Fitting a nanobody to an SseB-like protein from Kribbella

The target was a type III secretion system SseB-like protein from Kribbella, or possibly one domain of it. Its binding site was a surface made mostly of strands and loops, mixing hydrophobic side chains with polar and charged ones.

Target sequence: MSEYLVAPMEEPDWVVSAEELAAALRERWPLARVGLGAVEGSSMLLEALIPLQPAPRELGVALSGTGQAVTLEPADLEAAAEFAVWFAGTLLPGRGIHLIEPGSMRSVEIVAGVSADEVRAGLT

The binder was a 120-residue nanobody that began with this sequence: QVQLQESGGGLVQPGGSLRLSCAASGSLSGILAMGWYRQTPGNQRELVATIKGDGKIKYADSLKGRFTISRENAENTVYLQMNSLKPEDTAIYYCKYSNIESRGDVAWYWGQGTQVTVSS

A model of the two together, with the target as the first chain:
Amino acid sequence: MSEYLVAPMEEPDWVVSAEELAAALRERWPLARVGLGAVEGSSMLLEALIPLQPAPRELGVALSGTGQAVTLEPADLEAAAEFAVWFAGTLLPGRGIHLIEPGSMRSVEIVAGVSADEVRAGLT
Amino acid sequence: QVQLQESGGGLVQPGGSLRLSCAASGSLSGILAMGWYRQTPGNQRELVATIKGDGKIKYADSLKGRFTISRENAENTVYLQMNSLKPEDTAIYYCKYSNIESRGDVAWYWGQGTQVTVSS
């Protein structure tokens, strides 16, 4: 219930830079705690924890070792949808990615110009 | 290690039918999509049909109505029923699975391909 995946459905020809993602995260969420590189016991290129309003809501972000998928945990659907739209528009413009609910395998494509409300509606 | 194996290909007359199947060896617990692609010499692989883990299906427009994709969830097997076959359907048919792996990545698995030949 509190985990989502942002990933391509078709094999990608791109890799997200952990450094670019870190910079973008800090610009968008100034209070985010962002760690680059391998953390002991982790293969993730980036891990972040974003405090959200109202407290104690938070969004956990992890960029996979391939740089081609992002795990959102903890997350509520509203935060996940907002992140997915921002992430696609900021780091992967014009690229095919989806917001995926791993428990149900339901997914919504993040098309150009889509709103977070439309993405959220696609997973309800 | 997961391996995919296609079966059901072969030689068939125009107007005939074939049923392809694809089975995975090994454990796949996060199947995001399963599908079929085909390739003729000198061309890129093209989509035939996919079925997502939530059951949503997509077909290539030109094949709609003649081909049917289905899956058997208990065995992670995907099928392609091909009816009213035409010589232009002659190709190598590949199955493809996508799976959510541990650590949050997606992996893509391809079968070795099975030849379908439609000829009188």

All structures and binding outcomes here were computed predictions, not experimental measurements. Residues are numbered sequentially along each chain, without an antibody numbering scheme.

At the start, the nanobody's first two binding loops, CDR1 and CDR2, lay against target M9, I100, R106 and S107. The third, CDR3, reached from the target's P8 to P12 loop across to S64 and T66. Each trial altered the best nanobody so far, called the working design, and was compared with it.

1. G to N at position 30 in CDR1 was paired with G to P at position 104 in CDR3. The prediction was a gain in affinity. Position 30 only grazed target M105 both before and after, whereas the proline settled against target L5, S64, A69 and V70, a patch the glycine had hardly engaged. Binder K58 also gained a salt bridge to target E109. Proline adds a compact nonpolar ring and stiffens a loop, which may have helped, although neither substitution was tested alone. Both were carried forward.

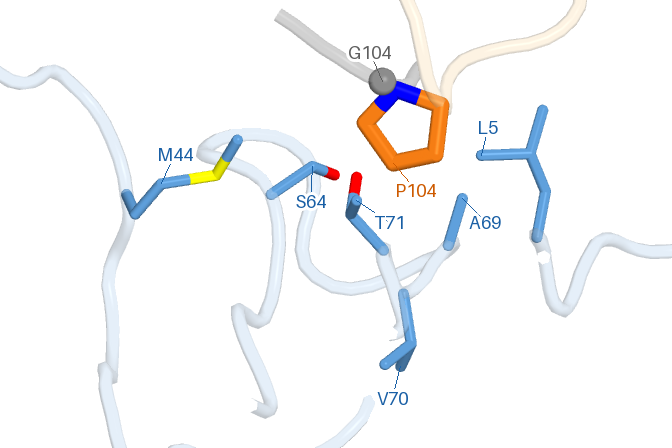
G to P at position 104, with the old residue in gray, the new one in orange, and target L5, M44, S64, A69, V70 and T71 in blue. Only one of the repeated predictions is pictured each time, with dashes for its possible hydrogen bonds; the text goes by what most predictions agree on, which may be fewer bonds.

2. CDR3 received S to V at position 98, V to L at position 106 and W to Y at position 108. Interaction with the target was predicted to be more favourable. V98 came just within reach of target M9, and the longer L106 rested on target A7 and I100, where valine had only brushed A7 and P8. Y108 lay along target M9 to P12, much as tryptophan had, and added a hydrogen bond to the backbone of P8. Nearby, binder K96 gained a salt bridge to target E11. Fuller hydrophobic contact and new polar bonds probably shared the credit, and all three substitutions joined the working design.

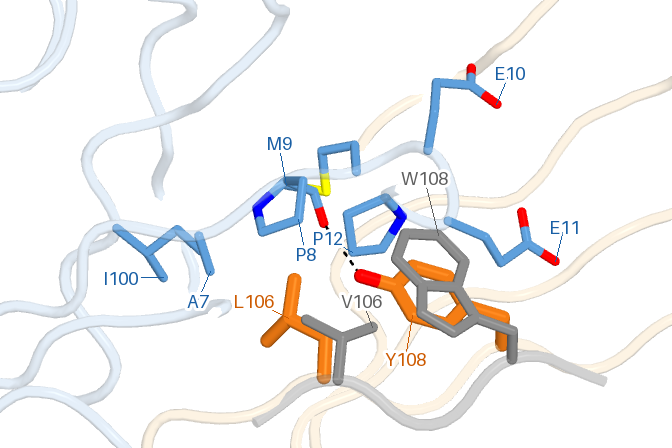
W to Y at position 108 and V to L at position 106, with target A7 to P12 and I100.

3. In CDR1, I to V at position 31 accompanied L to N at position 32. The modelled interface was worse than that of the working design. Position 31 remained marginal, but L32 had nestled among target M9, I100 and M105, which asparagine only skimmed. A polar amide is a poor partner for such greasy side chains, making it the likelier cause. The pair was dropped.

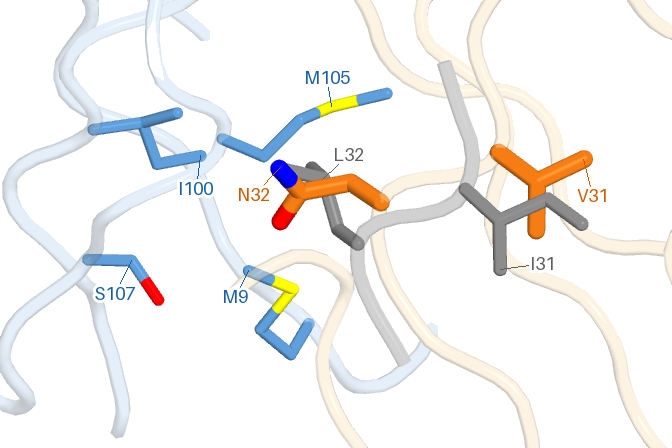
L to N at position 32 and I to V at position 31, with target M9, I100, M105 and S107.

4. The substitution was K to I at position 58 in CDR2. The binder was predicted to hold the target about as firmly as before. Lysine had formed a salt bridge with target E109, while isoleucine found no lasting partner. Surface salt bridges often contribute little because water competes for both charges, and that may have applied here. The working design kept K58.

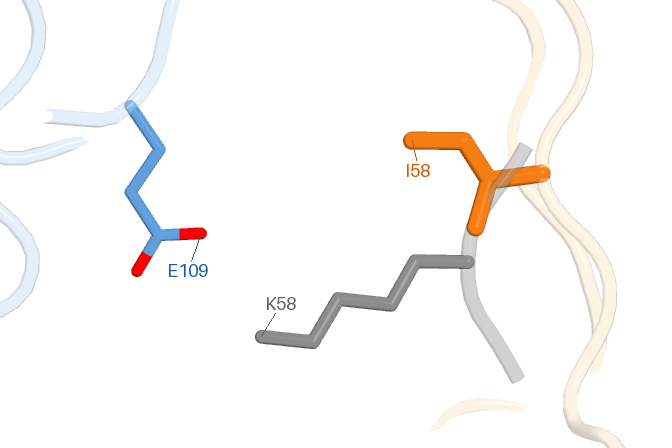
K to I at position 58, with target E109.

5. R to S at position 103 and P to I at position 104 were introduced in CDR3. The computed complex was weaker. Serine gave up the arginine's salt bridge to target E3 and its contact with P102. Isoleucine leaned on target M44 instead of the S64, A69, V70 and T71 patch that proline had covered. Either the lost charge or the branched side chain could have been responsible on this evidence, and neither substitution was kept.

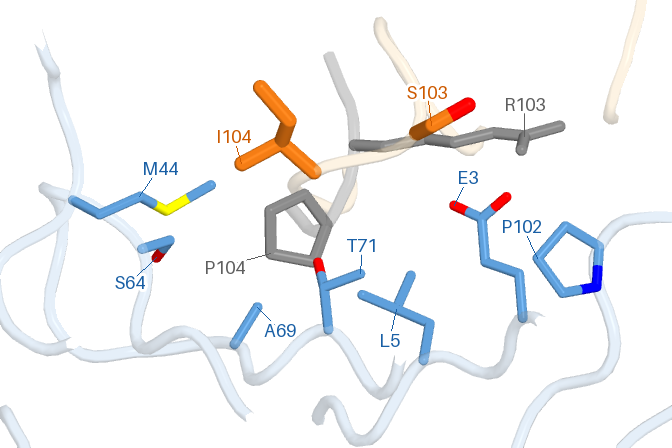
P to I at position 104 and R to S at position 103, with target E3, M44, S64, A69, T71 and P102.

6. This trial made D to F at position 105 in CDR3. Predicted binding decreased. Aspartate had hydrogen-bonded to target S64 and T66, and phenylalanine touched the same residues without being able to replace those bonds. The neighbouring binder P104 also lost contact with target S64, V70 and T71, suggesting that the aspartate helped seat this part of the loop. D105 stayed.

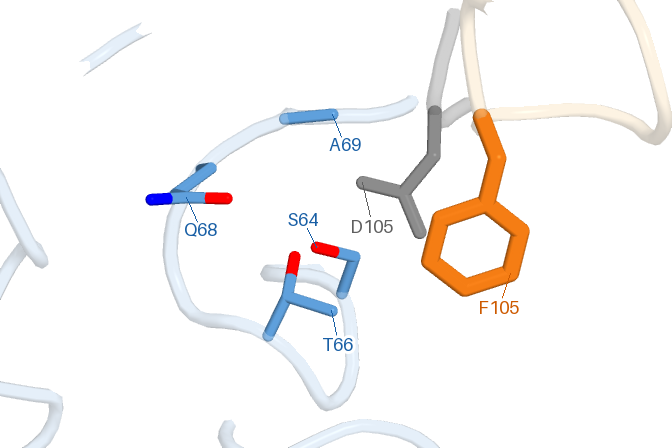
D to F at position 105, with target S64, T66, Q68 and A69.

7. L to F at position 32 in CDR1 was combined with D to S at position 54 in CDR2. The result was a large predicted loss in affinity. Phenylalanine retained the leucine's hydrophobic partners and added target S107, while serine retained target R106 and added M105. However, binder K52 and K56 lost their hydrogen bonds to the target backbone, at S107 for both and also at G122 for K56. The larger ring may have nudged CDR2 out of place, or the aspartate may have been supporting that loop. Both substitutions were discarded.

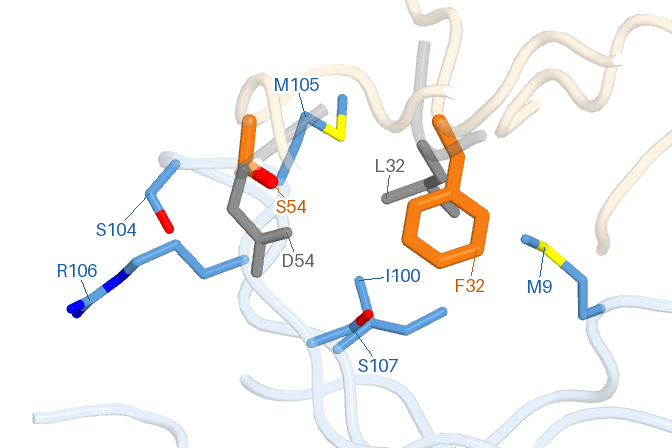
L to F at position 32 and D to S at position 54, with target M9, I100 and S104 to S107.

8. R to S at position 103 was paired with P to G at position 104. The predicted interaction was essentially unaffected, so the working design stood. The salt bridge to target E3 and the proline's close fit gave way to glancing contacts. Since this variant differed from that of trial 5 only at position 104, the earlier loss pointed to isoleucine. The site apparently accepted a small residue there, and proline was not indispensable.

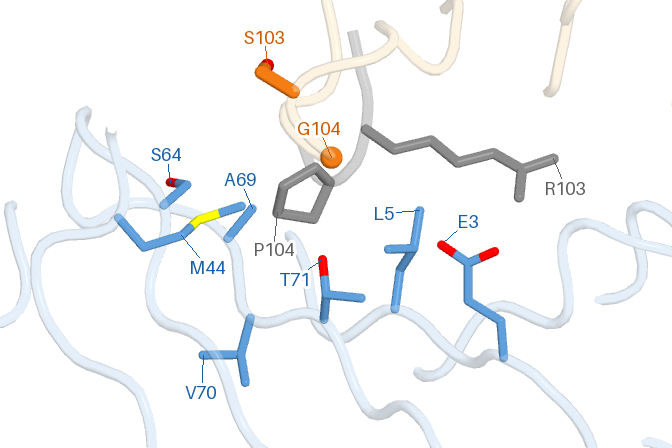
P to G at position 104 and R to S at position 103, with target E3, L5, M44, S64 and A69 to T71.

9. D to Y at position 54 came with P to F at position 104. The modelled interface was far worse than the working design's. Tyrosine lay against target M105 as well as the aspartate's partner R106, but binder K56 lost its bond to the backbone of target S107. Phenylalanine, like isoleucine earlier, met target M44, keeping only T71 from the proline's patch. That fitted the idea of limited room at position 104, though the tyrosine could also have contributed. Neither was retained.

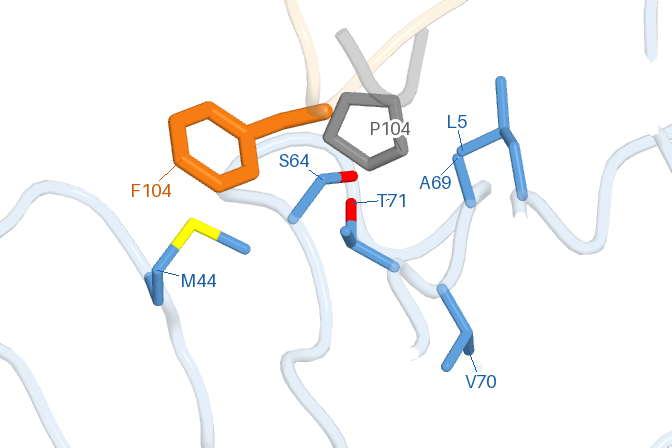
P to F at position 104, with target L5, M44, S64, A69, V70 and T71.

10. CDR1 received I to L at position 31. The binder was expected to hold the target about as firmly. Both side chains merely brushed target M105, and no other contacts changed, as seemed reasonable for a conservative swap at the edge of the site. The working design kept I31.

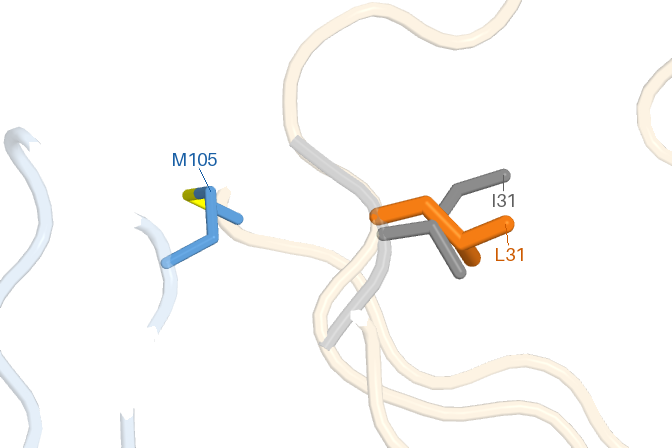
I to L at position 31, with target M105.

11. When K to A at position 56 was introduced in CDR2, the predicted complex was little different. Lysine had donated hydrogen bonds to the backbone of target S107 and G122, while alanine made no consistent contact. Those bonds appeared dispensable, so their disappearance in trial 7 was probably a symptom of some other disturbance. The substitution was not adopted.

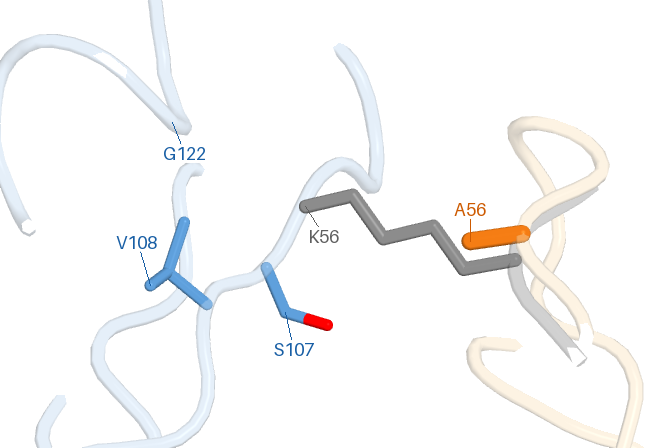
K to A at position 56, with target S107, V108 and G122.

12. Each loop took one substitution: N to Y at position 30, D to Y at position 54 and D to G at position 105. Predicted binding fell sharply. Y30 made fuller contact with target M105, and Y54 stayed on target R106 while bonding to the backbone of S107. Glycine, however, surrendered the hydrogen bonds to target S64 and T66. That echoed trial 6, but Y54 had also featured in the large loss of trial 9, so the blame could not be assigned to one position. All three were dropped.

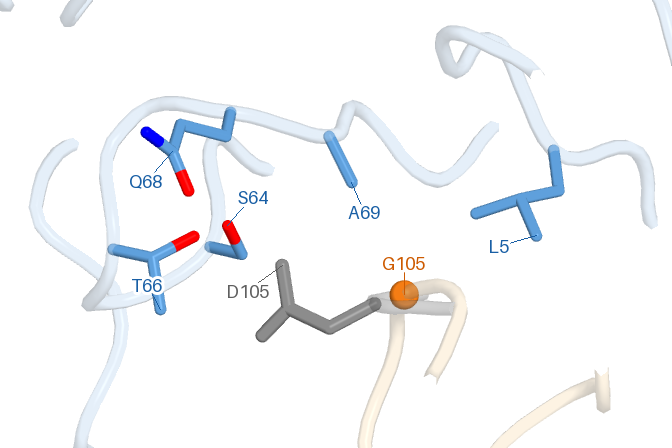
D to G at position 105, with target L5, S64, T66, Q68 and A69.

13. K to N at position 96 altered the base of CDR3. There was no appreciable change in predicted affinity. Lysine had formed salt bridges with target E10 and E11 and a hydrogen bond to the backbone of M9, and asparagine preserved none of them. The contacts did not explain why this cost so little. K96 remained in the working design.

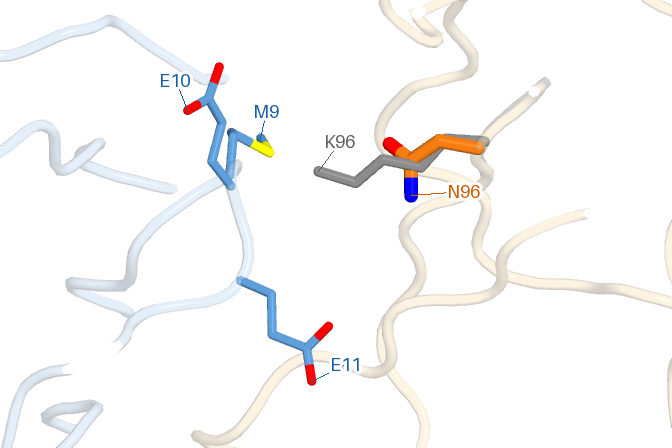
K to N at position 96, with target M9, E10 and E11.

14. CDR3 received Y to I at position 108. Interaction with the target was predicted to be less favourable. Isoleucine still touched target E10 and E11, but lost the contacts with M9 and P12 and the hydrogen bond to the P8 backbone. A broad aromatic ring seemed better able to span this loop than a short, branched side chain. Tyrosine was kept.

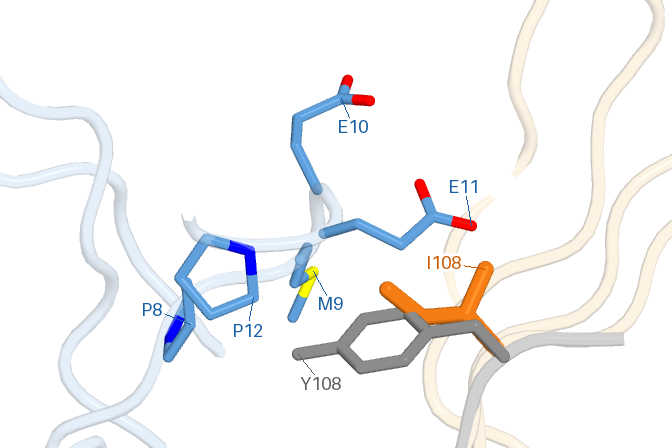
Y to I at position 108, with target P8 to P12.

15. The substitution was G to A at position 53 in CDR2. The modelled interface was better than that of the working design. Glycine had made no stable contact, and the new methyl group only just reached target M105. Meanwhile, binder D54 gained a hydrogen bond to the backbone of target S107 as binder K52 lost its own. Alanine restricts backbone motion more than glycine, so the benefit may have come from a subtly altered or steadier loop. It was carried forward.

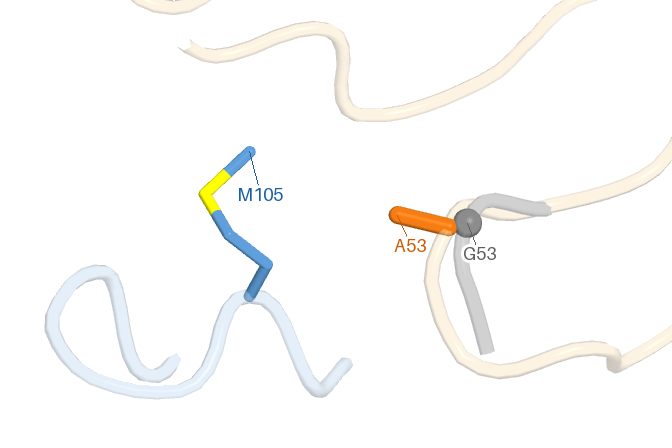
G to A at position 53, with target M105.

The best design overall came from trial 15 and also carried the substitutions of trials 1 and 2, giving it N30, A53, V98, P104, L106 and Y108. Its predicted binding was far better than the starting nanobody's, and its interface was modelled with confidence.

Final sequence: QVQLQESGGGLVQPGGSLRLSCAASGSLSNILAMGWYRQTPGNQRELVATIKADGKIKYADSLKGRFTISRENAENTVYLQMNSLKPEDTAIYYCKYVNIESRPDLAYYWGQGTQVTVSS

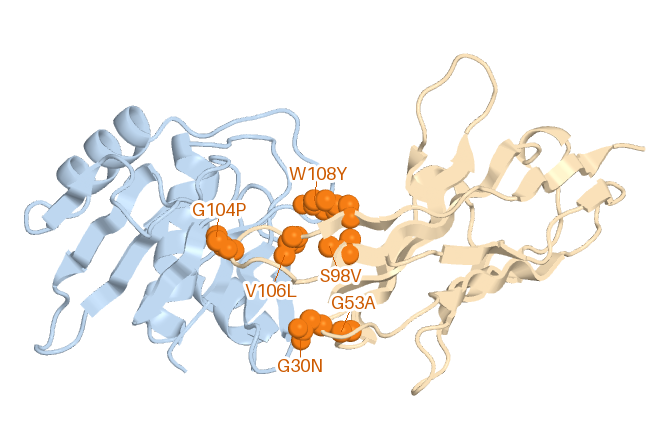
The whole final complex, with the target in pale blue, the binder in pale orange and the side chains that differ from the start as orange spheres.

For this target, the predictions favoured a CDR3 with aspartate at position 105, bonding to target S64 and T66, and an aromatic residue at position 108, where tyrosine spanned target P8 to P12. Single substitutions supported both preferences, as they did alanine over glycine at position 53. With less certainty, because the substitutions came in groups, the predictions favoured leucine at position 32 against target M9, I100 and M105, aspartate at position 54 beside target R106, a compact residue such as proline at position 104, and the hydrophobic V98 and L106 facing target M9, A7 and I100.

They argued against bulky residues at position 104, against removing the hydrogen bonds at position 105 or the ring at position 108, and more tentatively against a polar or larger residue at position 32 or replacing D54. Binder K56, K58 and K96 could each be replaced at little predicted cost, so the designs to favour were those with well-sized hydrophobic side chains and a few well-placed hydrogen bonds, with individual salt bridges a lower priority.